Q: Which surface does this nanobody cover on its target, a relaxase/mobilization nuclease domain-containing protein from Streptococcus suis?

The target is NKQGAYSWKSELKEYVEQALTSSVRSSEDFIANLQALGVQVKHRTRQGEPIYLYEFVGQDGKTHKAKDYKLGGTAYERQHLLEKIQEVVRSTS

The starting nanobody is EVQLVESGGGVVQPGGSLRLSCVASRIDYKLSTVAWYRQTPGNQRDWLATIRSGGTTVYADSVKGRFTVSRDNAKNTVYLQMNSLRPEDTALYYCRDVLGPYWGQGTLVTVSS

The two are predicted to dock like this:
């Protein structure tokens, strides 16, 4: 049963989505929300462009690391997340 | 509006222990993922520990082995057990429910000889 199998990448994607709360106003808020969820965010580069590196202990009790572009395509890349933050800011006054 | 309420702070000698509690101001608000922080004057809040709704705990290196976060879902309460306290643990301690922007006013812990 594929849907019953644990995936740490799926777990991490859930935390990234949860961190984009209606109160977020900046990438700093997003990163602070991730830290509160137990996900550390480190800054790295890919071909000269900034990316996020995530590190967290999953529900399997193991430490996992993932670069943002390896989570689920462009939807989870740093630039797309910054665009979503701006949408939240515009939609909440 | 929901506010979180910390309690259990006080004055304790070095090496002592304290247990902090975190509850919601409204009885109908279920705590989700809760994080503990502390703050000294003139500094940013430092993240200490998180307990996720499913029970997974994560600790900052500075407190690992001395502090334990736990939860009692029947009482809708999250605890921070602080052991082997040191003067540098003196701070205002806060809890936060991550799914909302909800913080408490903090509970003061003073560790002095």
């Amino acid at each position: 049963n594929k849907q019953g199998a644990y995936s740490w990448k799926s777990e991490l994607k859930e935390y990234v989505e949860q961190a984009l709360t209606s109160s977020v106003r900046s990438s700093e808020d997003f990163i602070a929300n991730l830290q509160a969820l137990g996900v550390q965010v480190k800054h790295r580069t890919r071909q000269g462009e900034p990316i996020y590196l995530y590190e967290f202990v999953g529900q399997d009790g193991k430490t996992h690391k993932a670069k943002d572009y390896k989570l689920g395509g462009t939807a989870y890349e740093r630039q797309h997340l910054l665009e979503k933050i701006q949408e939240v800011v515009r939609s909440t006054s | 509006e929901v506010q979180l309420v910390e309690s259990g702070g006080g004055v304790v000698q070095p090496g002592g222990s304290l247990r902090l509690s975190c509850v919601a101001s409204r009885i109908d608000y279920k705590l989700s993922t809760v994080a503990w922080y502390r703050q000294t004057p003139g500094n940013q809040r430092d993240w200490l520990a998180t307990i996720r709704s499913g029970g997974t705990t994560v600790y900052a290196d500075s407190v690992k082995g001395r502090f334990t976060v736990s939860r009692d879902n029947a009482k809708n309460t999250v605890y921070l057990q602080m052991n082997s306290l040191r003067p540098e643990d003196t701070a205002l301690y806060y809890c936060r429910d991550v799914l909302g922007p909800y913080w408490g006013q903090g509970t003061l812990v003073t560790v002095s000889s």

A: It covers a mostly helical patch around target A36 and L37, flanked by E11, Y15, Q18 and N33, and reaches loop residue G38 and strand residue V57. Numbering is sequential along each chain, with no antibody scheme. All structures and outcomes here are predictions, with no measurements behind them.

Q: With the start as the reference, what do binder edits R52K and L99R do?

A: R52, in CDR2, makes a salt bridge with target E11, packs against and hydrogen-bonds to Y15, and bonds to the backbones of L37, G38 and V57. L99, in CDR3, touches target Q18. Predicted affinity decreases. The binder sits differently, with K52 holding only target L37 and R99 grazing Q3, Y6 and Q59. Lysine probably cannot reproduce arginine's array of hydrogen bonds, though either edit could contribute.

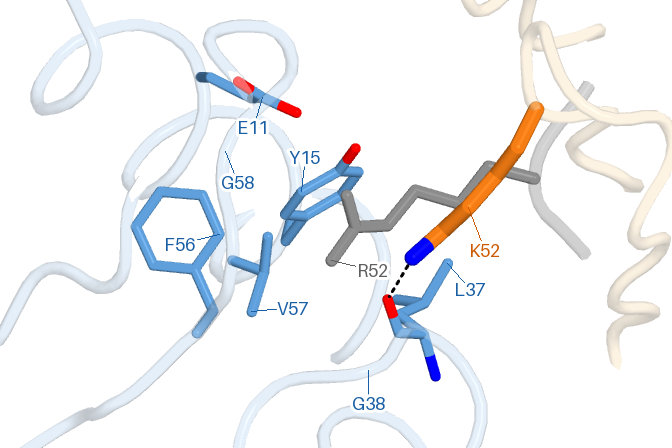
R52K near target E11, Y15, L37, G38 and V57, with the old side chain gray, the new one orange and target residues blue. Here and below, any dashes link polar atoms that lie close in one sampled model; the text counts only contacts that most of the models share.

Q: What about T33V, T50L and R52Y?

A: T33 in CDR1 and T50 in CDR2 touch target L37, and T50 hydrogen-bonds to the A36 backbone, beside R52's network. The design is strongly disfavored by the calculation. No reliable pose emerges, plausibly because several hydrogen-bond donors disappear together.

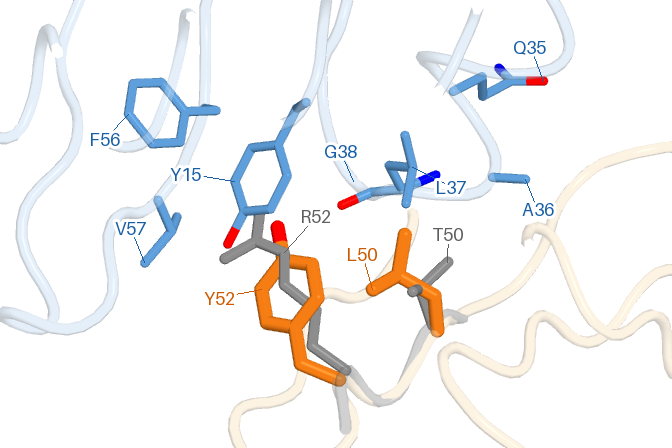
R52Y and T50L overlaid on the reference pose, near target Y15, A36 and L37.

Q: And D28E and S32G in CDR1, with P101G in CDR3?

A: None of the old residues steadily touches the target. The combination is computed to be favorable and becomes the reference. The replacements make no steady contact either, but L99 gains target L37, while A35 loosens from target A36 and T50 from L37. The glycines may let the loops settle differently; the contacts alone don't explain the gain.

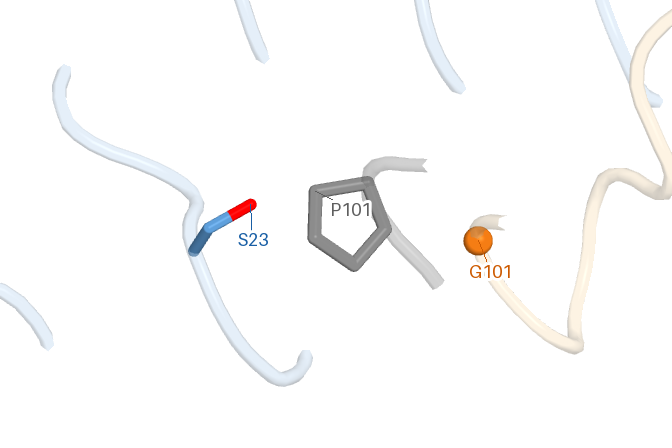
P101G with target S23.

Q: How do V58I and V98I fare?

A: V58 in CDR2 rests on target G38, and V98 in CDR3 on target A36 and L37. This is expected to be a much weaker binder. It cannot be placed with confidence, so crowding by the added methyl groups is only a guess.

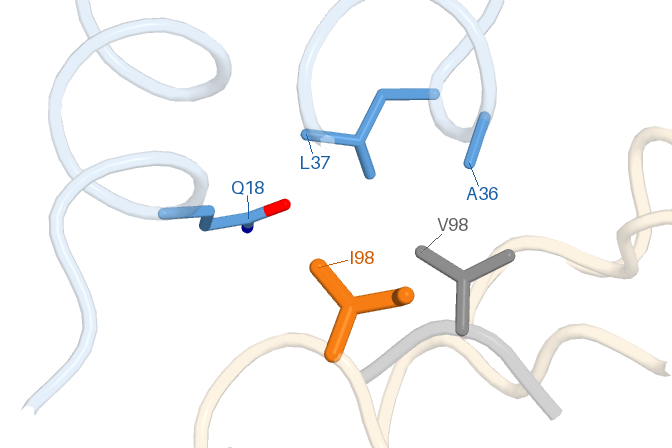
V98I near target Q18, A36 and L37.

Q: What happens with T56M and L99I?

A: In the reference, T56 in CDR2 touches target V57, and L99 spans target Q18 and L37. The pair is predicted to destabilize the complex. Both replacements keep those partners, but binder V58 loses target G38, suggesting a subtly altered fit.

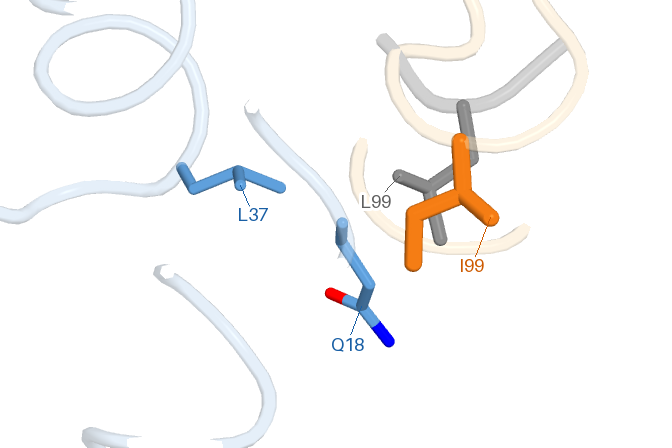
L99I with target Q18 and L37.

Q: And R52F with T56S?

A: R52 holds its polar network, and both old residues contact target V57. Predicted affinity decreases sharply. In a different pose, F52 merely brushes target A36 and L37, and S56 has no steady partner. Phenylalanine's lack of charge and side-chain donors is a likely cause.

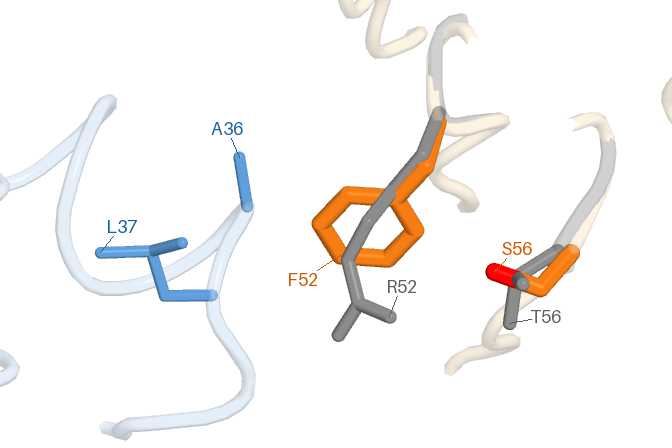
R52F and T56S near target A36 and L37, with the reference superimposed.

Q: What of A35L with R52Y?

A: A35, in CDR1, lightly touches target A36, while R52 reaches target E11, Y15 and nearby backbone. The result is computed to be very unfavorable. The binder relocates, putting L35 on target S22 and Y52 against E17 and Q18, with a bond to the Q18 backbone. Tyrosine apparently cannot hold arginine's site, and leucine may add crowding.

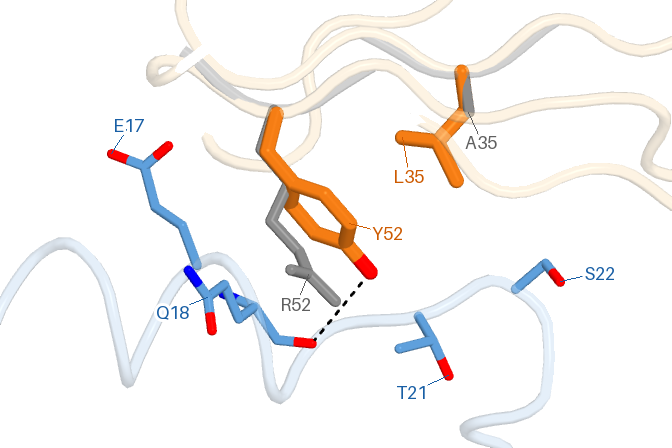
R52Y and A35L near target E17, Q18 and S22, with the reference superimposed.

Q: Suppose the edits are V58Y and V98A?

A: These valines cover target G38, A36 and L37. The calculation strongly disfavors the design and yields no dependable pose. Tyrosine may be too bulky against the target loop, or alanine too small to cover the helix.

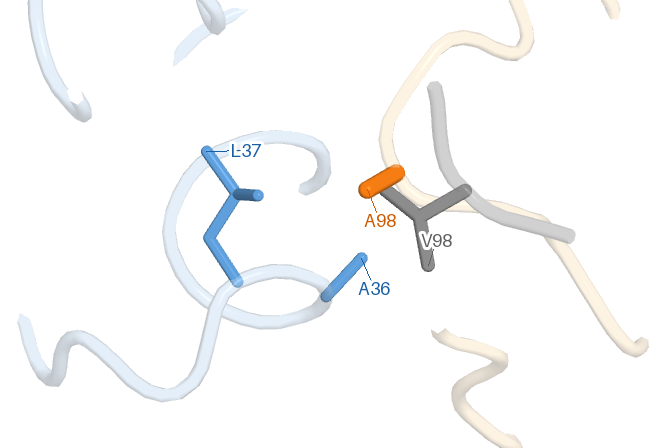
V98A beside target A36 and L37.

Q: How about T56H, R96K and L99V?

A: R96, in CDR3, hydrogen-bonds to target N33; T56 meets target V57, and L99 meets Q18 and L37. A much weaker binder is expected. H56 keeps its partner, but K96 scarcely reaches target N33, V99 loses L37, and R52 loses its bond to Y15. The shorter CDR3 side chains probably loosen the fit.

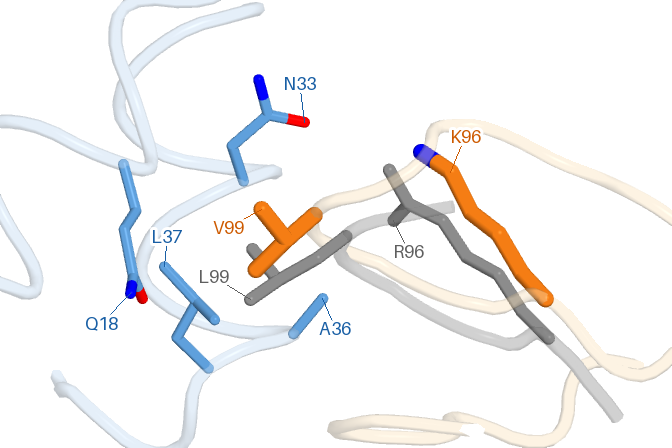
L99V and R96K near target Q18, N33 and L37.

Q: And A35W, T50N and R52H?

A: A35 skims target A36, T50 bonds to that residue's backbone, and R52 supplies its network. These edits are predicted to destabilize the complex greatly. The pose is uncertain; histidine's short reach and tryptophan's bulk are both plausible reasons.

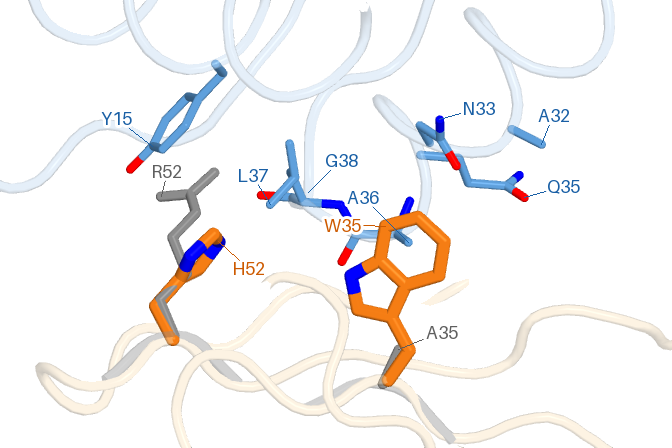
R52H and A35W overlaid on the reference pose, near target Y15, A36 and L37.

Q: What comes of T50S, R52L and R96E?

A: All three old residues make hydrogen bonds: T50 to target A36, R52 to Y15 and backbone, and R96 to N33. Predicted affinity decreases steeply. No trustworthy pose remains, probably because neither leucine nor glutamate replaces arginine's donors.

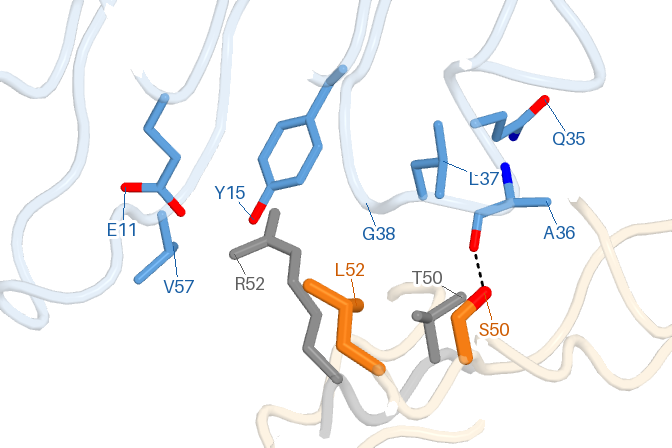
R52L and T50S near target E11, Y15 and A36.

Q: What if R52K is paired with L99F?

A: R52 bridges target E11, Y15 and backbone, and L99 lies on target Q18 and L37. This pairing is computed to be highly unfavorable. The pose shifts: K52 has no steady contact, while F99 meets target T21 and makes a backbone hydrogen bond to S23. Binder Y37 and W47 gain target A32 and A36, but T56, V58 and V98 each lose packing. Lysine again seems unable to anchor CDR2.

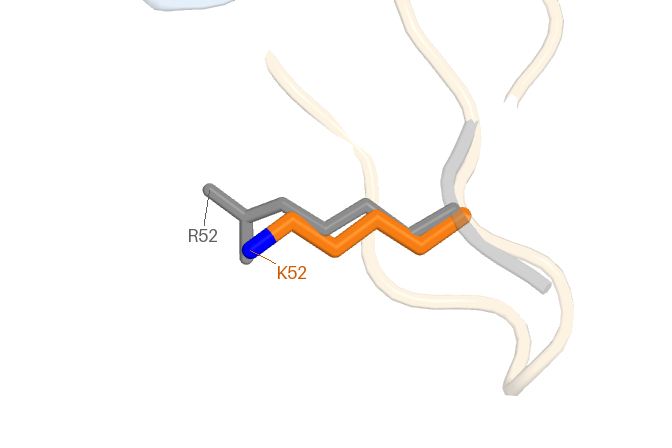
R52K with the reference superimposed.

Q: And T56V with V98P?

A: T56 sits against target V57, and V98 against A36 and L37. The edits are predicted to stabilize the complex, making this the reference. Both replacements keep those partners, while binder A35 regains target A36 and V58 loses G38. Valine may better suit a nonpolar neighbor, and proline may stiffen CDR3, but their contributions cannot be separated.

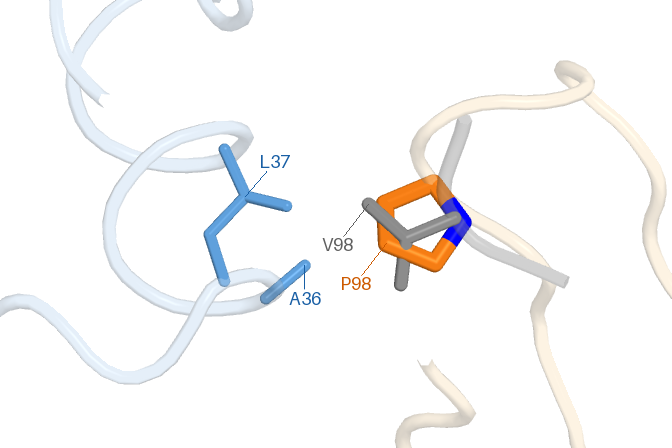
V98P beside target A36 and L37.

Q: What do A35V and P98Y do?

A: Both old residues lean on target A36, and P98 also on L37. The design is heavily disfavored by the calculation. In another pose, Y98 contacts target E11, E14, Y15 and Q59 and hydrogen-bonds to Q18, which V35 only grazes. The original site may lack room for the larger pair.

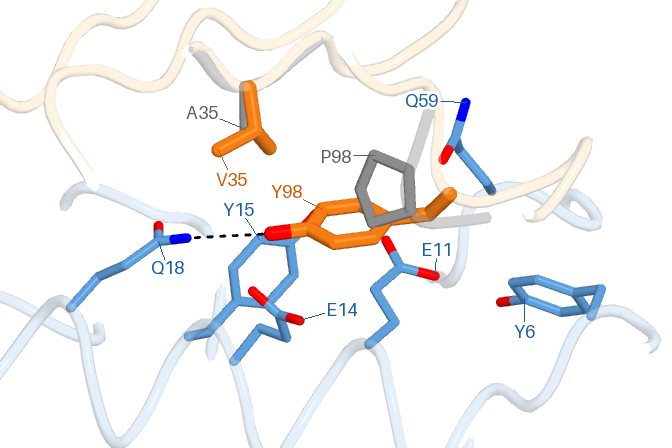
P98Y and A35V near target E11, Y15 and Q18, with the reference superimposed.

Q: How do T50D, R52Y and L99E compare?

A: T50 and R52 bond to the target backbone, R52 also pairs with target E11, and L99 covers Q18 and L37. This is expected to be a far weaker binder. It has no convincing pose; the added acids probably suit backbone carbonyls and leucine poorly, and arginine's charge is gone.

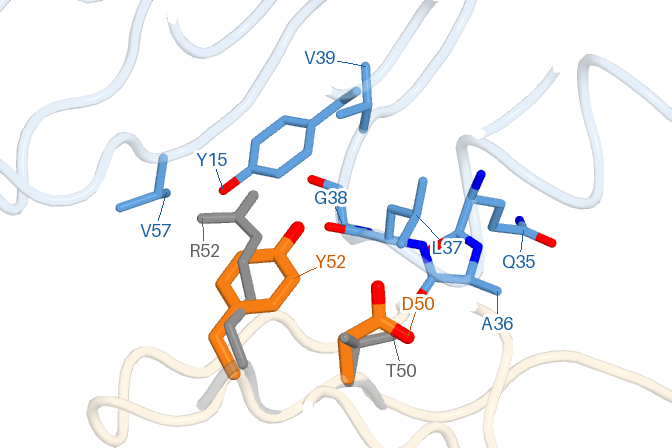
R52Y and T50D overlaid on the reference pose, near target Y15, A36 and L37.

Q: And P98I with L99I?

A: P98 contacts target A36 and L37, and L99 contacts Q18 and L37. Predicted affinity decreases greatly. I98 keeps both partners, but I99 loses target L37 and binder A35 loses A36. Adjacent side chains that branch near the backbone may distort CDR3.

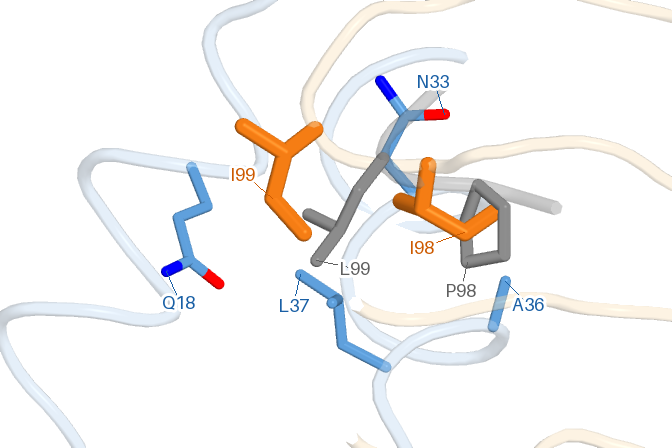
P98I and L99I near target Q18, A36 and L37.

Q: Which design comes out best?

A: The one carrying D28E, S32G, T56V, V98P and P101G. It has a confidently modelled interface and is expected to be a much stronger binder than the start.

Its sequence is EVQLVESGGGVVQPGGSLRLSCVASRIEYKLGTVAWYRQTPGNQRDWLATIRSGGVTVYADSVKGRFTVSRDNAKNTVYLQMNSLRPEDTALYYCRDPLGGYWGQGTLVTVSS

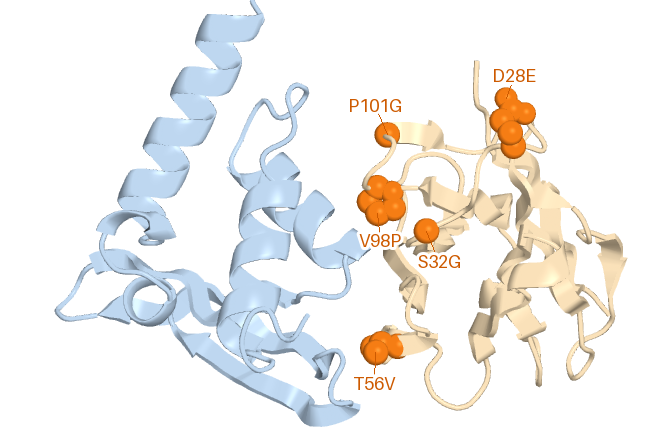
The final complex, with the target pale blue, the binder pale orange and changed side chains as orange spheres.

Q: What does this target want from a binder?

A: The predictions favor arginine at binder position 52, engaging target E11, Y15 and the backbone at once. Every design replacing it fares worse, though always alongside other edits. Binder T50 and R96 add hydrogen bonds to target A36 and N33, while T33 and framework W47 cover target L37 and Q35.

Around these, the predictions favor modest nonpolar side chains: alanine at 35, valine at 56, proline at 98 and leucine at 99, possibly helped by glycines at 32 and 101. They argue against combinations that add bulk at 35, 58 or 98, shorten 96, replace L99, or put acids at these contacts.